# Interface substitutions in a minibinder against a PAP2 family phosphatase

Target, a phosphatase PAP2 family protein from Bacteroidota: MRLPVRSGIFSFLLLLSGTATMAQVNNWEYDLLRSIARHRSTAGNSFHKDLSKINGGLCLAVPATLFVTGLLNKDKNMKKNALYITESILVSSVVTWGMKEAVNRKRPAYNDPTFTAVLDLKNNSFPSGHTSEAFSMATAVSIAYPRWYVIAPAFAYASLAGYSRLYLGVHFPTDVLAGAMLGSGSAWLSYKINQWIRQEQKKKKRPALPE

Starting minibinder, 75 residues: SLAEIFRAVMEKVIDNYYKKLMPKLDPKKRKILKEAYKAFKKLMEKGDDDDDDDDGFGDFTIDYMAFMKALIRIL

The site has a largely hydrophobic helical surface, including target Ile54, Leu60, Val68 and Leu90, and a polar region around target Arg107, His130, Glu133 and Arg165. The binder's three helices cover the former, and its acidic loop reaches the latter. All structures and outcomes come from computational prediction, not measurement. Each trial modifies the template, meaning the best design so far.

## Trial 1

L21I, F40A and D48N together rank better and form the new template. On binder helix 1, Ile21 keeps target Val68 and Leu71 but leaves Leu72. On helix 2, the smaller Ala40 still meets target Leu60, and Asn48 grazes target Lys53 as aspartate did. These contacts do not explain the gain.

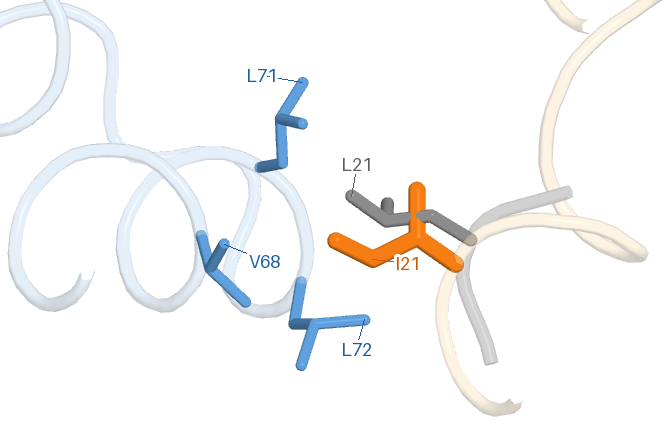
L21I, with the old side chain gray, the new one orange, and target Val68, Leu71 and Leu72 blue. Only one of the repeated predictions is pictured each time, with dashes for its possible hydrogen bonds; the text counts only contacts that most of the models share.

## Trial 2

A40P with F57Y ranks far worse. In the binder loop, Tyr57 retains phenylalanine's contacts, adds target Lys100 and hydrogen-bonds to target Glu133. Binder Pro40 still touches target Leu60, but proline lacks a backbone hydrogen-bond donor and may destabilize helix 2.

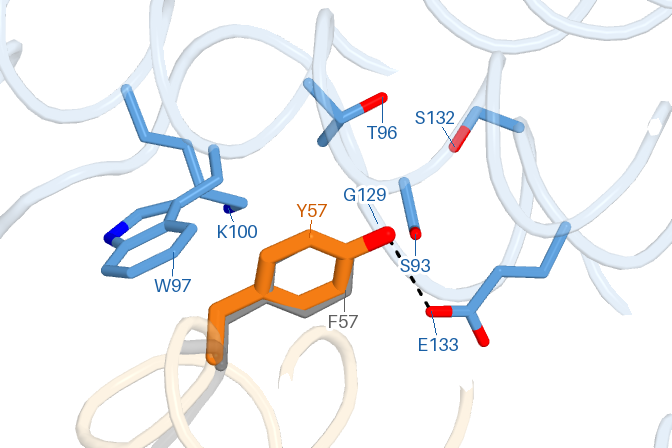
F57Y among target Ser93, Trp97, Lys100 and Glu133.

## Trial 3

With F6S and L75E, the design ranks worse. On binder helix 1, Phe6 covers target Ile54, Gly57 and Leu58, whereas serine reaches only Ile54. The binder's terminal Glu75 keeps target Phe67 and trades Lys79 for Leu83. Either loss of hydrophobic character could contribute.

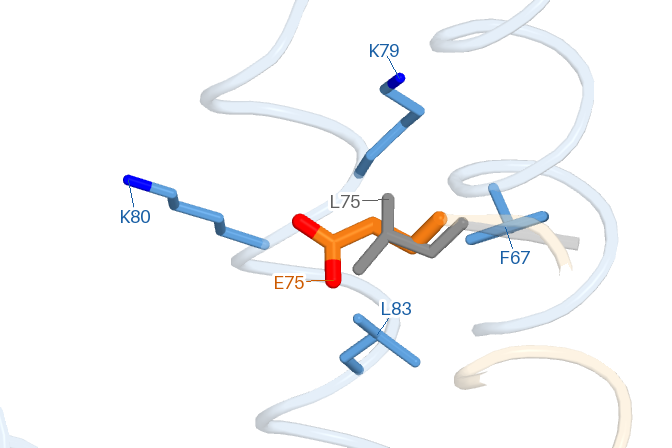
L75E beside target Phe67, Lys79, Lys80 and Leu83.

## Trial 4

F6K and D52Y make binding far less likely, by the model. Binder Lys6 has no stable partner. In the loop, Tyr52 gains hydrogen bonds to target Asn55, Gly56 and Glu133 but gives up the salt bridge to Arg165. Binder Asp53 takes over that bridge, so losing the Phe6 ring may matter more.

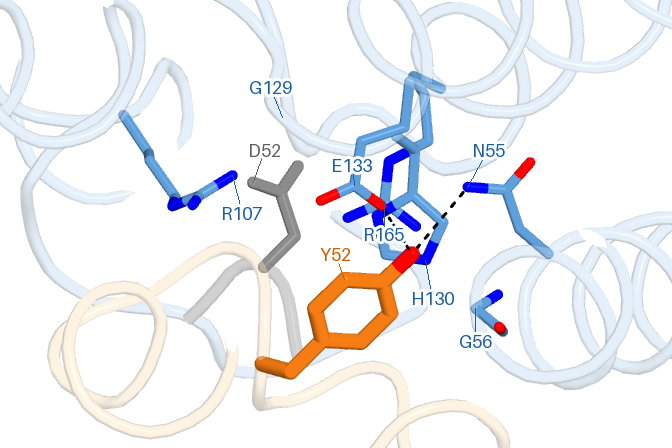
D52Y near target Asn55, Gly56, Glu133 and Arg165.

## Trial 5

The pair M44Y and D54Y ranks far worse. On binder helix 2, Met44 rests on target Gly57, while tyrosine only brushes Leu60. Binder Tyr54 forfeits a salt bridge to target Arg107 and finds no replacement. Helix 3 also loses packing against target Ser93, Trp97 and Leu90, suggesting a wider disturbance.

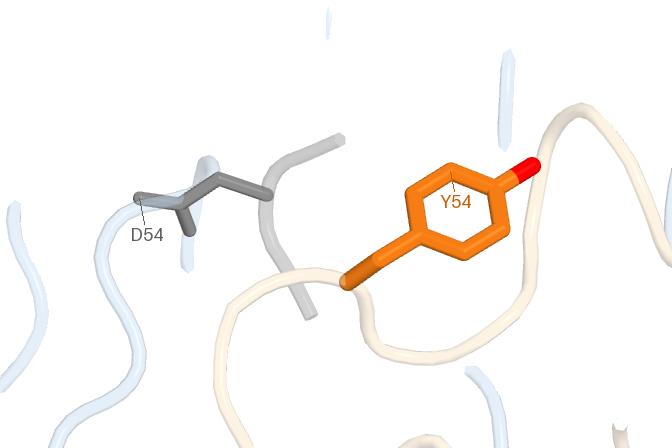
D54Y, with the old binder overlaid on the new pose and no target residue near enough to draw.

## Trial 6

Combining L2K and F6Y gives a far worse rank. At the start of binder helix 1, Lys2 keeps the backbone hydrogen bond to target Asp50 but loses leucine's packing there. Binder Tyr6 holds only target Ile54; its hydroxyl may be poorly suited to the nonpolar patch at Gly57 and Leu58.

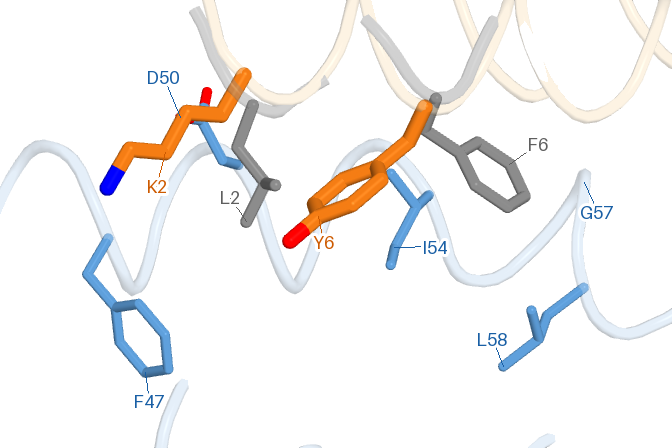
F6Y and L2K with target Phe47, Asp50, Ile54, Gly57 and Leu58.

## Trial 7

Y17E with D50L is far less likely to bind, by the model. On binder helix 1, Glu17 still meets target Val68, while Ile21 shifts from that residue to target Leu72. The loop's Leu50 skims target Gly56 and His130, where aspartate had no steady contact. Placing charge against a hydrophobic surface, or removing it from the loop, may be costly.

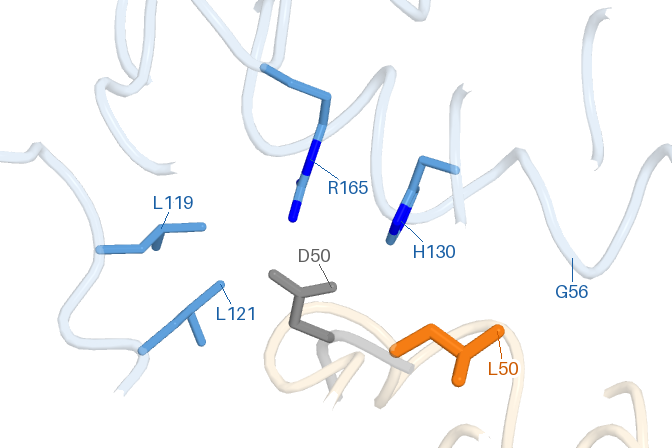
D50L near target Gly56, His130 and Arg165.

## Trial 8

G47S and L75M rank better, and both are carried forward. On binder helix 2, Ser47 extends glycine's faint contact with target Lys53 to Ile54, Gly56 and Gly57. Binder Met75 meets target Phe67 and Lys79 just as leucine did. A closer fit is possible, but the contacts say little.

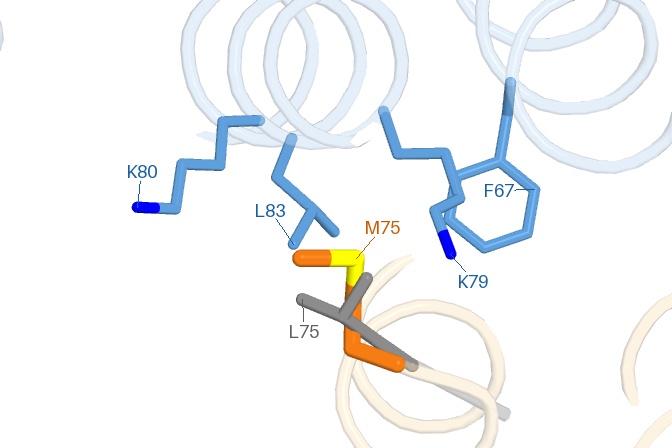
L75M beside target Phe67, Lys79, Lys80 and Leu83.

## Trial 9

F67M and M68I, neighbors on binder helix 3, rank far worse. Met67 keeps target Leu60 but loses the ring's contacts with Ala64 and Thr86. Binder Ile68 retains target Thr86 and Leu90 but not Glu87. The new shapes probably fill this surface less completely.

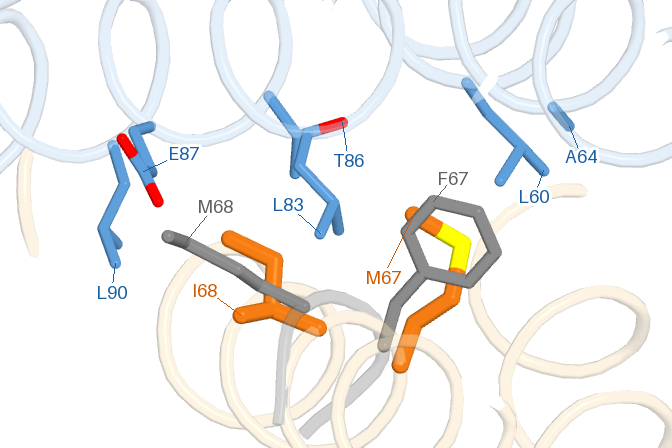
M68I and F67M against target Leu60, Ala64, Thr86, Glu87 and Leu90.

## Trial 10

M68K with M75N leaves the rank about the same, and the template stays. Binder Lys68 preserves methionine's contacts with target Thr86, Glu87 and Leu90, plausibly through its similarly long, unbranched chain. Binder Asn75 keeps target Phe67, adds Leu83 and hydrogen-bonds to Lys79.

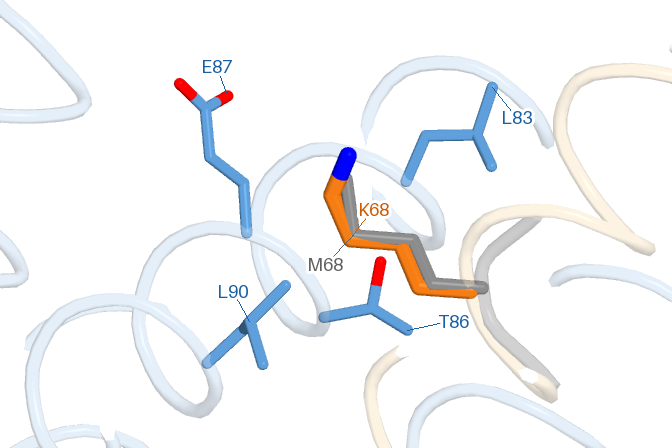
M68K against target Leu83, Thr86, Glu87 and Leu90.

## Trial 11

R7Y and D54E make binding more likely, by the model, and enter the template. On binder helix 1, Arg7 has no lasting contact, whereas tyrosine lies on target Lys53, Ile54 and Gly57 and hydrogen-bonds to the backbones of Lys53 and Gly57. Binder Asp54 has only marginal contacts by this stage. The longer Glu54 forms a salt bridge with target Arg107, touches Leu121 and hydrogen-bonds to the backbones of Lys122 and Asn123. Either substitution could supply the gain.

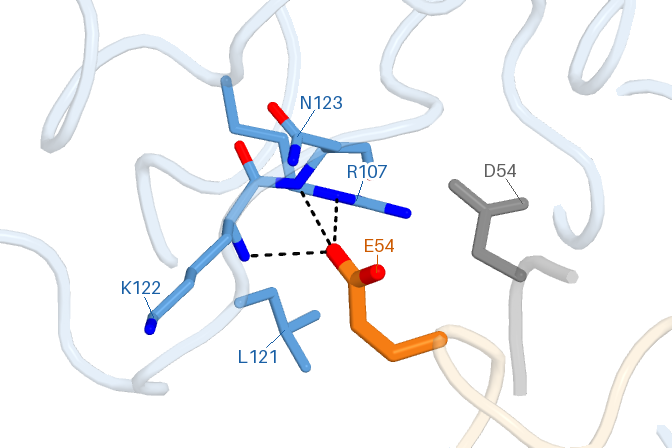
D54E with target Arg107, Leu121, Lys122 and Asn123, the old binder overlaid on the new pose.

## Trial 12

Together, F6L, A40T and F60E rank far worse. Binder Leu6, though hydrophobic, misses target Gly57 and Leu58, and binder Thr40 scarcely reaches target Leu60. On helix 3, Glu60 loses phenylalanine's contact with target Glu133, perhaps through charge repulsion.

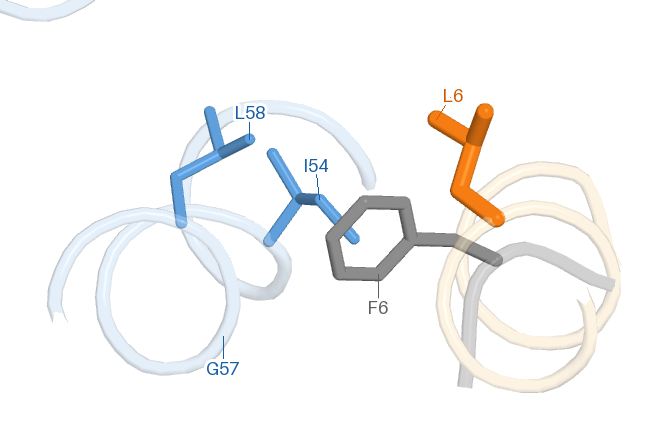
F6L beside target Ile54, Gly57 and Leu58.

## Trial 13

E54S, F57M and F60Y rank about level with the template and are not kept. Binder Ser54 loses the bridge to target Arg107, and binder Met57 and Tyr60 pack less extensively than the phenylalanines. Binder Asp55, however, gains salt bridges to target Lys100 and Arg107, suggesting that one loop carboxylate can stand in for another.

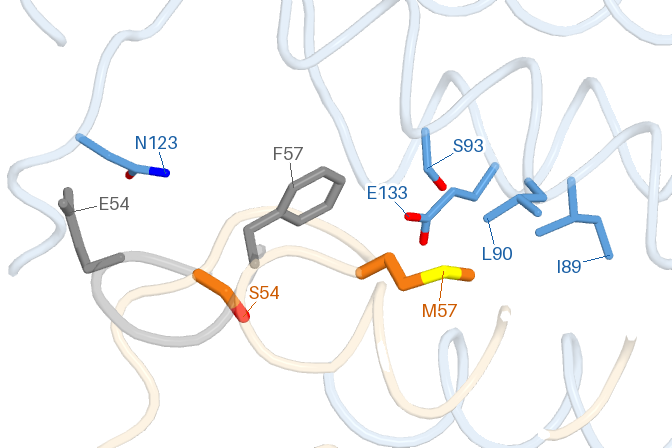
F57M and E54S with target Ser93, Asn123 and Glu133, the old binder overlaid on the new pose.

## Trial 14

L2M with D53Y ranks better and becomes the template. Binder Met2 reproduces leucine's contacts with target Phe47, Asp50 and Ile54. Binder Tyr53 has no steady partner, giving up target His130 and salt bridges to Arg107 and Arg165. Elsewhere, binder Met44 regains target Leu60, and binder Asn48 and Glu54 hydrogen-bond to target Lys53 and Asn55, respectively. The benefit may therefore be indirect.

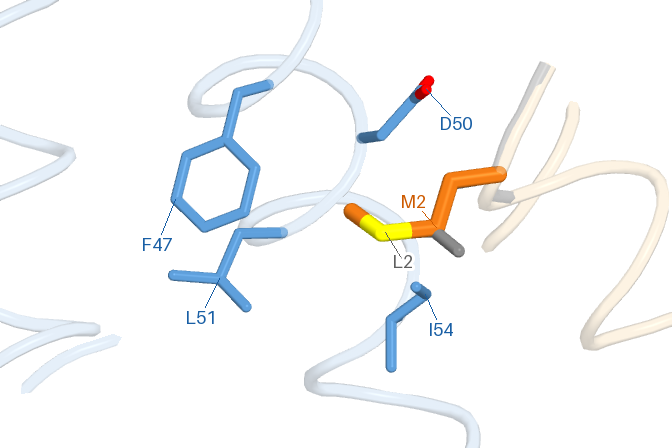
L2M beside target Phe47, Asp50, Leu51 and Ile54.

## Trial 15

By the model, A3I, Y17V and F67M make binding far less likely. On binder helix 1, Ile3 adds target Ile54, but neighboring Met2 loses target Phe47 and Asp50, possibly through crowding. Binder Val17 drops target Leu72, and binder Met67 again loses target Ala64 and Thr86.

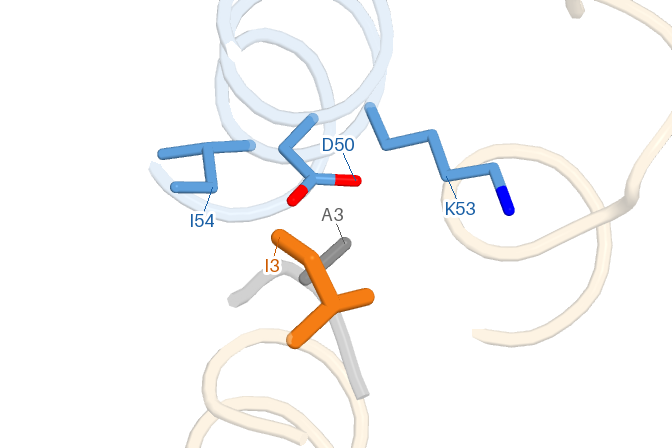
A3I beside target Asp50, Lys53 and Ile54.

## Trial 16

The rank is essentially unchanged by Y17A and F57M, so neither is retained. Binder Ala17 keeps target Val68 but not Leu72. Binder Phe57 is only loosely engaged in this template, while methionine settles against target Ser93, Thr96, Trp97, Lys100 and Gly129. The effects may cancel, or both may be small.

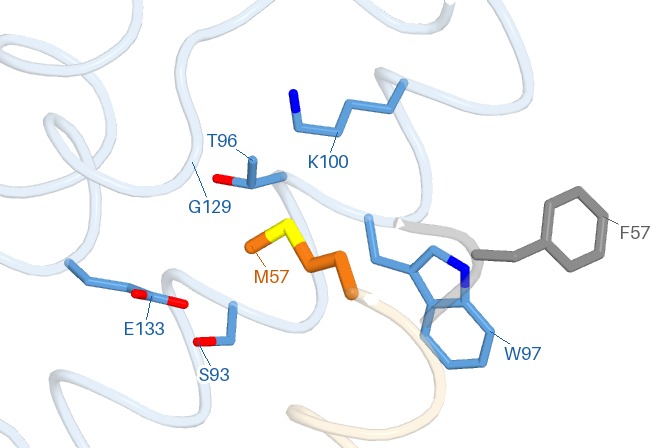
F57M with target Ser93, Thr96, Trp97 and Lys100, the old binder overlaid on the new pose.

## Trial 17

F57E with I74L ranks about the same, leaving the template in place. Binder Glu57, like phenylalanine, only grazes target Trp97 and Asn123. At the end of helix 3, Leu74 preserves isoleucine's contact with target Phe67. Little packing changes at either position, consistent with the outcome.

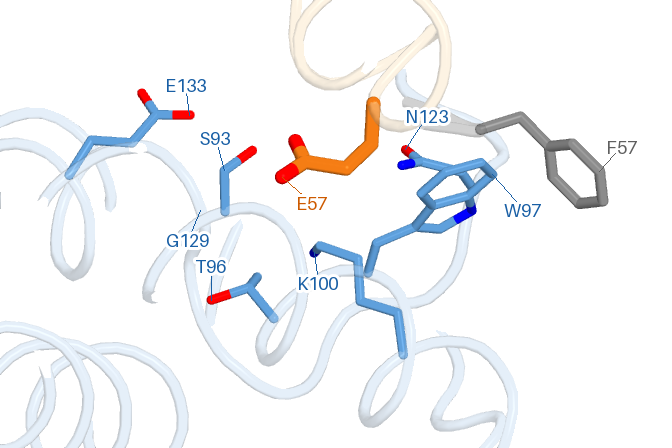
F57E near target Trp97, Lys100 and Asn123, the old binder overlaid on the new pose.

## Trial 18

Y17L, I21K and G56V leave binding about as likely, by the model, and are not adopted. Binder Leu17 keeps only target Val68, while binder Lys21 leaves target Val68 and Leu71 and just brushes Leu72. The loop's Val56 loses a faint contact with target Asn123. This end of helix 1 appears to tolerate reduced packing.

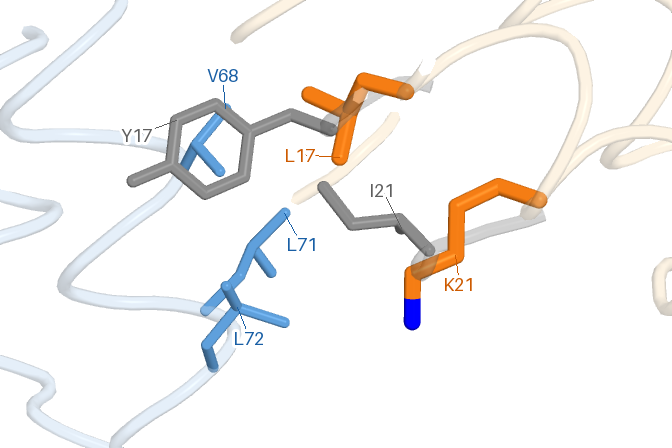
I21K and Y17L beside target Val68, Leu71 and Leu72.

## Final design and target preferences

The best design comes from trial 14 and ranks far better than the start, with a confidently predicted interface. It carries L2M, R7Y, L21I, F40A, G47S, D48N, D53Y, D54E and L75M.

Final sequence: SMAEIFYAVMEKVIDNYYKKIMPKLDPKKRKILKEAYKAAKKLMEKSNDDDDYEDGFGDFTIDYMAFMKALIRIM

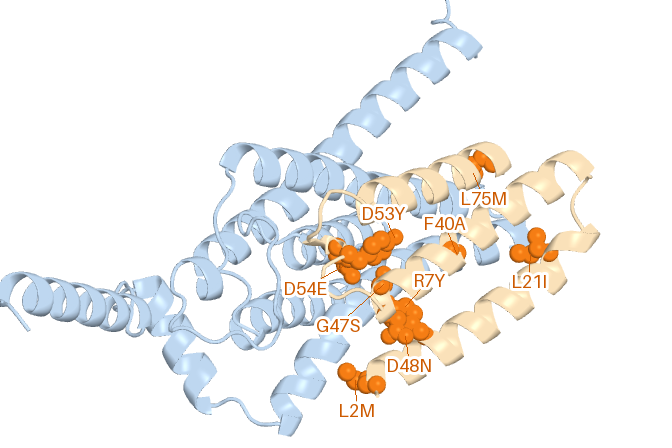
The final complex, with the target pale blue, the binder pale orange and side chains that differ from the start as orange spheres.

Because substitutions always come in groups, preferences at single positions are inferences. The predictions favor phenylalanine at binder position 6, over target Ile54, Gly57 and Leu58, and at position 67, against target Leu60, Ala64 and Thr86. Every trial replacing either ranks worse or far worse. On helix 1, they also favor methionine or leucine at position 2, a small residue at 3, and tyrosine at 7, which combines packing with hydrogen bonds to the target backbone. Binder Thr61 and Tyr64 make extensive contacts but are untested.

In the loop, the predictions favor a carboxylate within reach of target Arg107 and Arg165, a role binder Asp55 fills in the final design. Binder positions 17, 21, 57, 68 and 75 accept varied side chains in some combinations. The predictions argue against proline within helix 2, lysine at binder position 2, glutamate at 17 or 60, and tyrosines at 44 and 54 together.